Swap by swap: a 65-residue minibinder on an archaeal Ribonuclease P protein

The target was Ribonuclease P protein component 2 from Archaea, possibly one domain of it.

Target sequence: MAKKPSKRLKPVLPSLKEKKRYLVFEIISKSKIKQAAKLPEIFLKAVKNFIGELGTAGMGFRYLKENYTADMQRGMIRVNHNYVNELKSSLALIKEIERQPAIVKSVGVSGIIKKAKQKYLKEGEK
Starting binder sequence: QSAEEAIIDFAKEFQAAKQSGKQSDFDAVFKKFENDKDVKAMARNLARGYGPDSKYRKLLLEFVQ

Backbone model:
Amino acid sequence: MAKKPSKRLKPVLPSLKEKKRYLVFEIISKSKIKQAAKLPEIFLKAVKNFIGELGTAGMGFRYLKENYTADMQRGMIRVNHNYVNELKSSLALIKEIERQPAIVKSVGVSGIIKKAKQKYLKEGEK
Amino acid sequence: QSAEEAIIDFAKEFQAAKQSGKQSDFDAVFKKFENDKDVKAMARNLARGYGPDSKYRKLLLEFVQ
């Protein structure tokens, strides 16, 4: 019989105490996304489908709508540091958006929101 | 294979095994990633998202031992 390391529920909600990371995503699709305001719902559903409701709560998923750039189809999601890989994987499982094939990839991750913006969401770049 | 590629490949292959329902598909993905610490850390988080009676939770917990 295999013995697993003892895992305990944390004494406080992880999403309130954990270090944050800022993931910049890019949507690659043949046609531009028309209803970008629906992206948080699409992404959250993909996350829930991958890691479940409890895992989603631990992830600390927060869509930062003010950072979406329609020209590049890039945006930003805040996530707890220990759930970055789960977020990347959840987004990579998305196969279509608005009934067209789409790829949602991680462009970069930073612990500092200003650096994430500067590196991956450069203002005025075309 | 980079660590990010392994994480994403595991996620895709595990979800595909769920779709097929074949135990041999689960066995193949678990064997492929049996020595990957980052994949196993994600698998532990993934297992927590399944209910206590889920076969997927049981499979993942055995994998990460």

Everything here, structures and binding effects alike, was computed by a prediction model rather than measured, and real binding may differ.

The first mutant carried Ile8 to Val, in the binder's helix 1. Binding-wise, the Ile8 to Val variant was predicted to be impaired. Ile8 had rested against the target's Ala92, and Val8 still did. Valine is a little smaller, so it probably filled the space beside that alanine less well. The starting design stayed as the template.

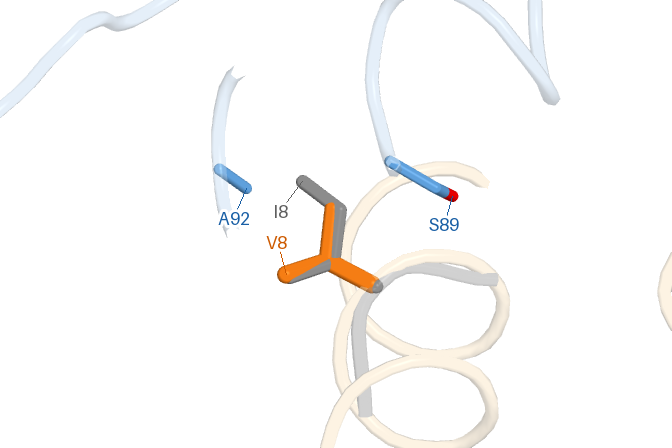
Ile8 to Val beside target residues Ser89 and Ala92, with the old side chain in gray, the new one in orange and the target in blue. Throughout, dashed lines are the polar contacts of just the one model drawn; the text goes by what most predictions agree on, which may be fewer bonds.

Next came Leu46 to Asp, in helix 3. The Leu46 to Asp variant showed greatly reduced predicted binding to the target. Leu46 had sat against Phe50 and Ile51 of the target, two greasy residues. With aspartate there, the model no longer settled on a reliable arrangement, so there are no new contacts to read. Putting a negative charge against a nonpolar surface is the likely problem. The template did not change.

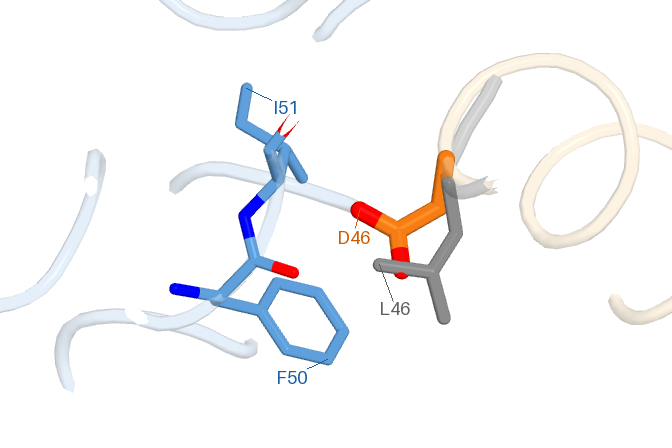
Leu46 to Asp, the variant laid onto the earlier design's pose, with target residues Phe50 and Ile51.

The third mutant was Asn45 to Asp, one position earlier in helix 3. Asn45 to Asp likely disfavors complex formation, and by a wide margin in the prediction. The binder's Asn45 had touched the target's Tyr83 and Glu86 and hydrogen-bonded to Glu86. Asp45 is nearly the same size but negatively charged, and it lay close to the glutamate, so repulsion between like charges is the probable cause. The template was kept.

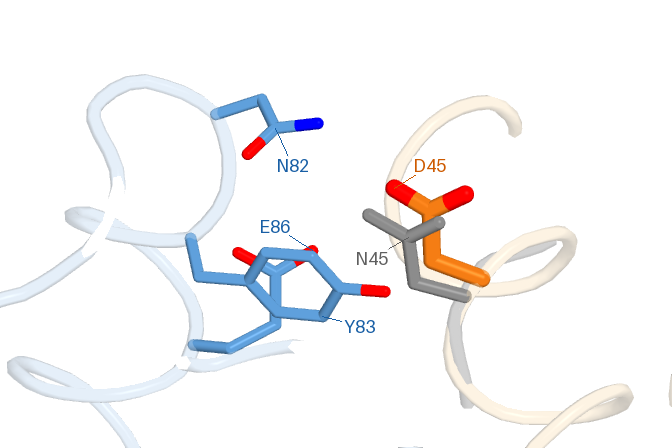
Asn45 to Asp near target residues Asn82, Tyr83 and Glu86.

Two swaps then went in together: Gln19 to Glu in helix 1 and Gly49 to Ser in helix 3. As for Gln19 to Glu with Gly49 to Ser, the binder was predicted to end up binding better. Position 19 had no steady contact with the target before or after. Gly49 had only grazed the target's Ile51, Gly52 and Gly55, whereas Ser49 formed a backbone-to-backbone hydrogen bond with Gly55. Some contacts were lost elsewhere: Met42 came away from the target's Phe50 and Asn85, and Asn45 from Tyr83. The new hydrogen bond may have outweighed those losses, but this pair alone cannot say which swap helped. Both were carried into the template.

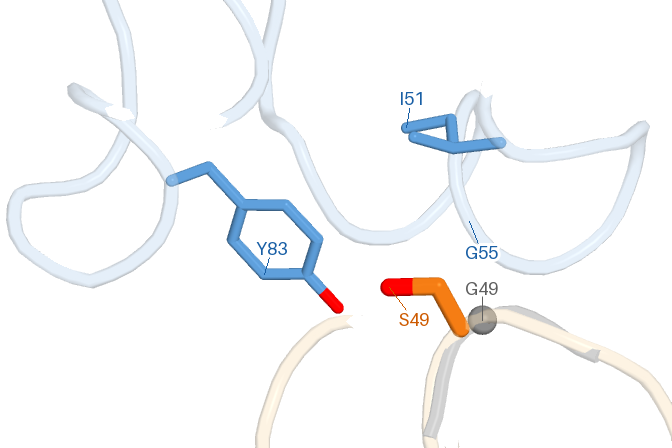
Gly49 to Ser, the old binder laid onto the new pose, with target residues Ile51, Gly55 and Tyr83.

On that template, the next mutant joined Lys18 to Tyr in helix 1 with Leu46 to Phe in helix 3. Binding-wise, the Lys18 to Tyr, Leu46 to Phe variant was predicted to be severely impaired. Lys18 had hydrogen-bonded to the target's backbone at Asn49 and Phe50, and Leu46 had covered Phe50 and Ile51. The model found no dependable placement for either new side chain. Tyrosine lacks lysine's positive charge and flexible reach, which may have mattered, but the two swaps cannot be separated here. Neither was kept.

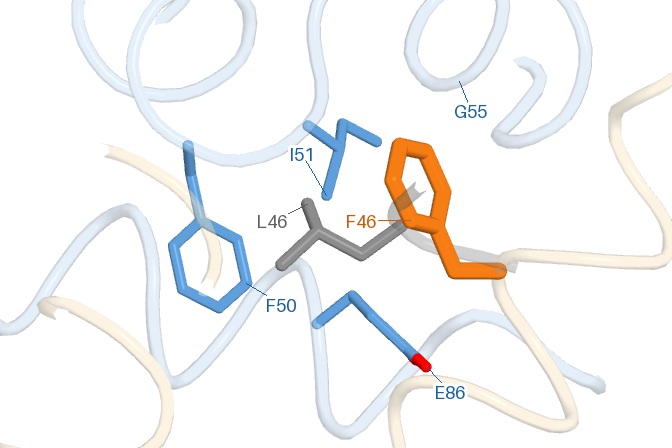
Leu46 to Phe near target residues Phe50, Ile51, Gly55 and Glu86.

Position 45 came up again, this time as Asn45 to Ser. The Asn45 to Ser variant showed improved predicted binding to the target. In this template Asn45 hydrogen-bonded to Glu86 and to the target's backbone at Asn82. Ser45 gave up the Asn82 bond but held on to Glu86, and the binder's Met42 regained its contacts with Phe50 and Asn85. A small, uncharged side chain that can still hydrogen-bond seems to suit the spot beside this glutamate. Ser45 joined the template.

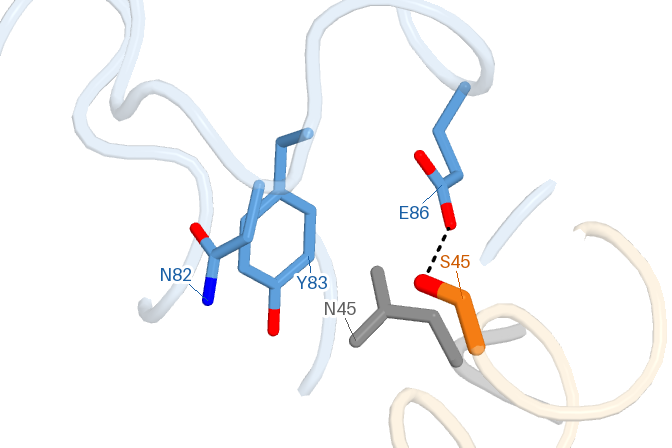
Asn45 to Ser near target residues Asn82, Tyr83 and Glu86.

The next mutant was Tyr50 to Asp, in the loop just after helix 3. Tyr50 to Asp likely disfavors complex formation, with a large predicted loss. The binder's Tyr50 had hydrogen-bonded to the backbone of the target's Phe50 and lain against Ile51. Asp50 turned instead to Gly52 and Glu53, bonding to the backbone of Glu53. Lys18's backbone hydrogen bonds and Ser49's bond with Gly55 disappeared too. A short, charged side chain probably could not replace tyrosine's ring and hydroxyl. The template stood.

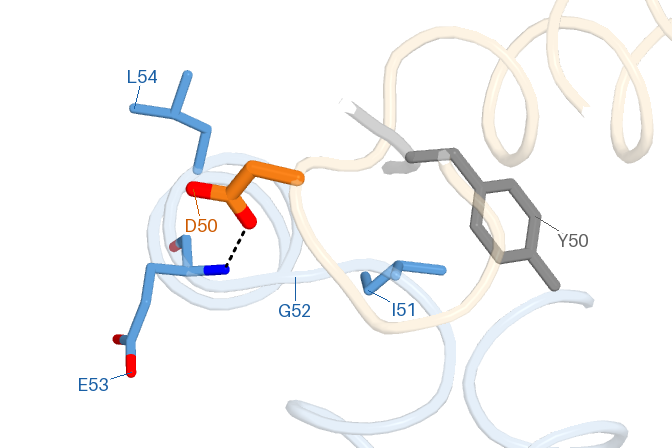
Tyr50 to Asp, the old binder laid onto the new pose, with target residues Ile51, Gly52, Glu53 and Leu54.

Then came Gln15 to Glu in helix 1. As for Gln15 to Glu, the binder was predicted to end up binding far worse. Gln15 had touched the target's Phe50 and Leu93, but Glu15 kept only Leu93. Lys18 lost its bond to the Phe50 backbone, and Met42 its contact with Asn85. The two side chains are almost the same size, so the added negative charge beside nonpolar residues is the likely culprit. The swap was dropped.

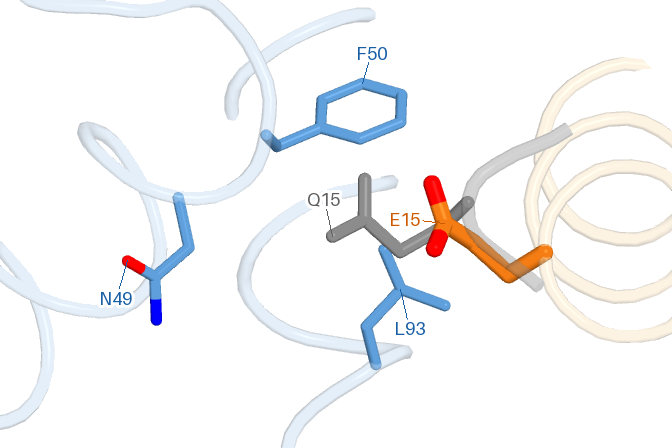
Gln15 to Glu near target residues Asn49, Phe50 and Leu93.

Another pair followed: Ser49 to Tyr and Tyr50 to Trp. Binding-wise, the Ser49 to Tyr, Tyr50 to Trp variant was predicted to be severely impaired. Tyr49 did make new contacts, with Ile51, Gly55 and Tyr83, plus a hydrogen bond to Glu86. But the backbone bond between Ser49 and Gly55 was gone, Trp50 only brushed the target's Phe50, and Lys18 lost its bond to the Phe50 backbone. The bulk of the new side chains may have shifted the binder. The template was unchanged.

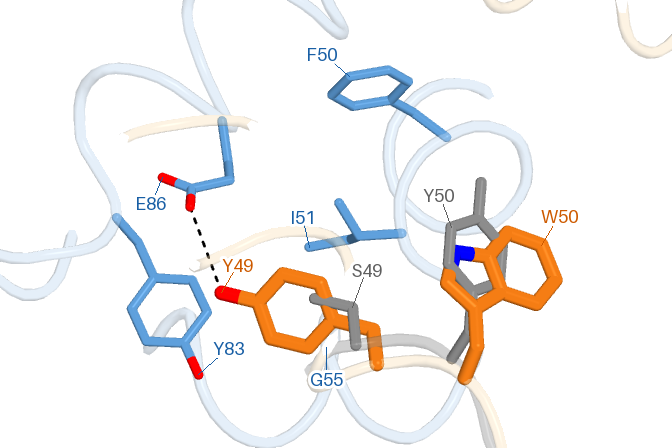
Ser49 to Tyr and Tyr50 to Trp, the old binder laid onto the new pose, with target residues Phe50, Ile51, Gly55, Tyr83 and Glu86.

Tyr50 to Trp was then tried alone on the same template. The Tyr50 to Trp variant showed reduced predicted binding to the target, though the drop was smaller than for the pair, so Ser49 to Tyr probably did harm of its own. Trp50 kept Ile51 and reached Gly52, but the bond to the Phe50 backbone was lost. Tryptophan is aromatic but has no hydroxyl, which may explain the loss. Met42 also let go of Phe50 and Asn85. Tyr50 stayed.

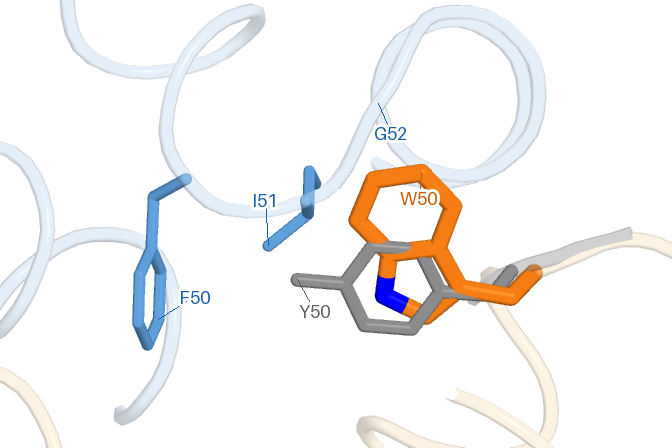
Tyr50 to Trp near target residues Phe50, Ile51 and Gly52.

Ile8 to Val returned, now on the improved template. Ile8 to Val likely disfavors complex formation here as well. The contact with the target's Ala92 again survived the swap, so the contacts themselves don't explain the drop; the smaller side chain remains the simplest guess. Ile8 was kept.

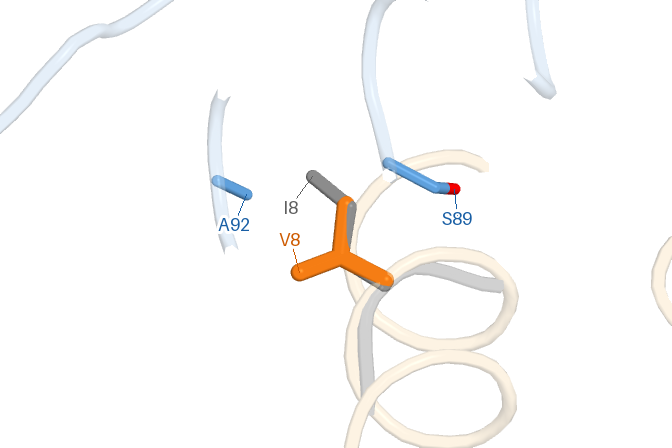
Ile8 to Val on the newer template, with target residues Ser89 and Ala92.

Still in helix 1, the next mutant was Ala11 to Asp. As for Ala11 to Asp, the binder was predicted to end up binding far worse. Ala11 had sat against the target's Phe50. With aspartate, the model gave no trustworthy arrangement. A larger, charged side chain facing an aromatic ring is a plausible reason. Ala11 was retained.

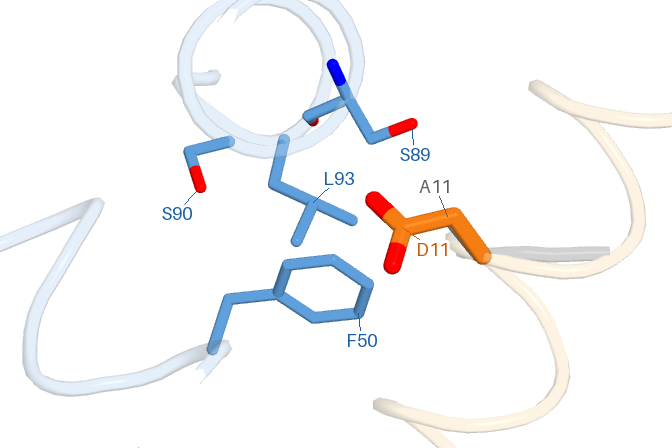
Ala11 to Asp, the variant laid onto the earlier design's pose, with target residues Phe50, Ser89, Ser90 and Leu93.

Back in helix 3, Met42 was swapped to Phe. Binding-wise, the Met42 to Phe variant was predicted to be improved. Phe42 touched the same three target residues as Met42: Phe50, Asn85 and Glu86. The list of contacts therefore doesn't account for the gain, though an aromatic ring next to the target's Phe50 is a reasonable explanation. Phe42 entered the template.

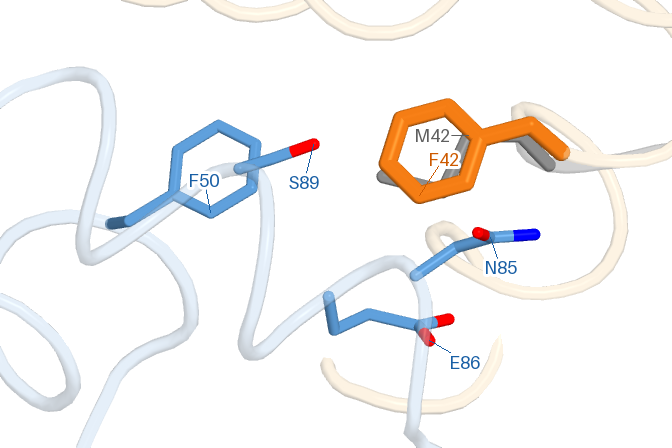
Met42 to Phe near target residues Phe50, Asn85, Glu86 and Ser89.

The next swap was Glu4 to Asn, near the start of helix 1. The Glu4 to Asn variant showed essentially unchanged predicted binding to the target. Glu4 had formed a salt bridge with the target's Lys88, while Asn4 only skimmed that lysine. The salt bridge seems to have contributed little. With no gain, Glu4 stayed.

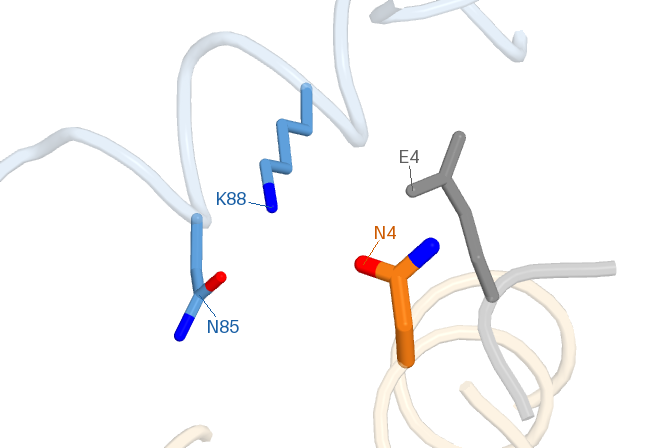
Glu4 to Asn near target residues Asn85 and Lys88.

Leu46 to Phe was now tested without a partner. Leu46 to Phe likely disfavors complex formation, by a plain margin rather than a large one. Phe46 still covered Phe50 and Ile51, and its backbone hydrogen-bonded to Glu86, yet the binder's Tyr50 lost its contact with Ile51. The bulkier ring may have crowded its surroundings. Leu46 was kept.

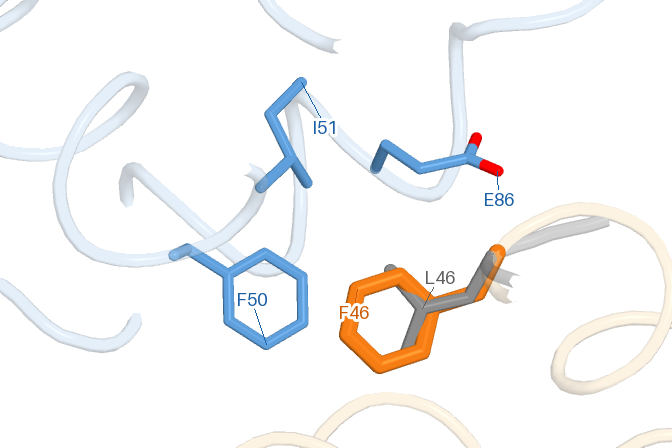
Leu46 to Phe on the newer template, with target residues Phe50, Ile51 and Glu86.

The next mutant reversed an earlier swap: Glu19 to Gln. As for Glu19 to Gln, the binder was predicted to end up binding about as well as before. Glu19 had only grazed the target's Asn49, and Gln19 had no steady contact, although Gln15 gained a hydrogen bond to the Asn49 backbone. This suggests that Gly49 to Ser did most of the work in the earlier pair, though the template had changed in between. Glu19 stayed.

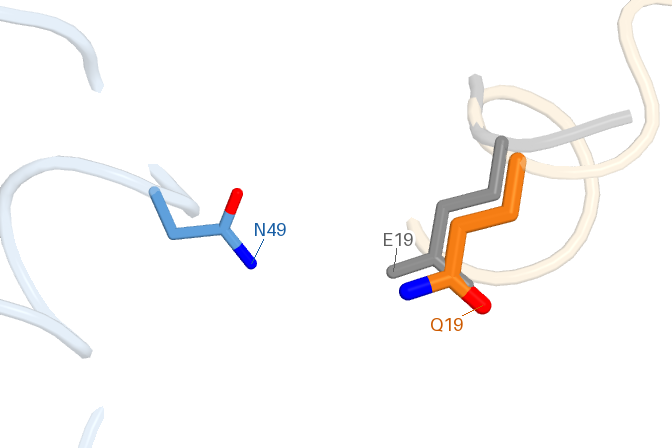
Glu19 to Gln near target residue Asn49.

The best design overall therefore carried Gln19 to Glu, Met42 to Phe, Asn45 to Ser and Gly49 to Ser, and was predicted to bind far better than the starting binder.

Final binder sequence: QSAEEAIIDFAKEFQAAKESGKQSDFDAVFKKFENDKDVKAFARSLARSYGPDSKYRKLLLEFVQ

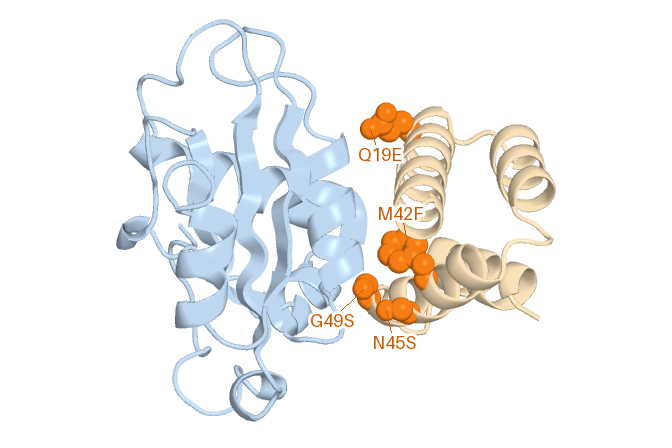
The whole final complex, with the target in pale blue, the binder in pale orange and the side chains that differ from the start as orange spheres.

So what does this target want from a binder? The predictions favor a nonpolar core around the target's Phe50 and Ile51. Position 46 should be leucine, since aspartate was far worse and phenylalanine worse. Position 42 does well with an aromatic ring, position 11 should stay small and uncharged, and position 8 prefers isoleucine to valine. Position 15 wants a neutral glutamine. Beside the target's Glu86, position 45 favors a small, neutral hydrogen-bonder such as serine, and aspartate should be avoided. Tyrosine at position 50 brings both a ring and a hydroxyl, and neither aspartate nor tryptophan replaced it. Serine at 49 probably helps, while tyrosine there probably hurts, though both were tried only alongside another swap. Lys18 looks worth keeping for its bonds to the target's backbone, but it too was changed only in company. Positions 4 and 19 appear tolerant of the swaps tried. Above all, the predictions advise against placing negative charge against the Phe50 patch or next to Glu86.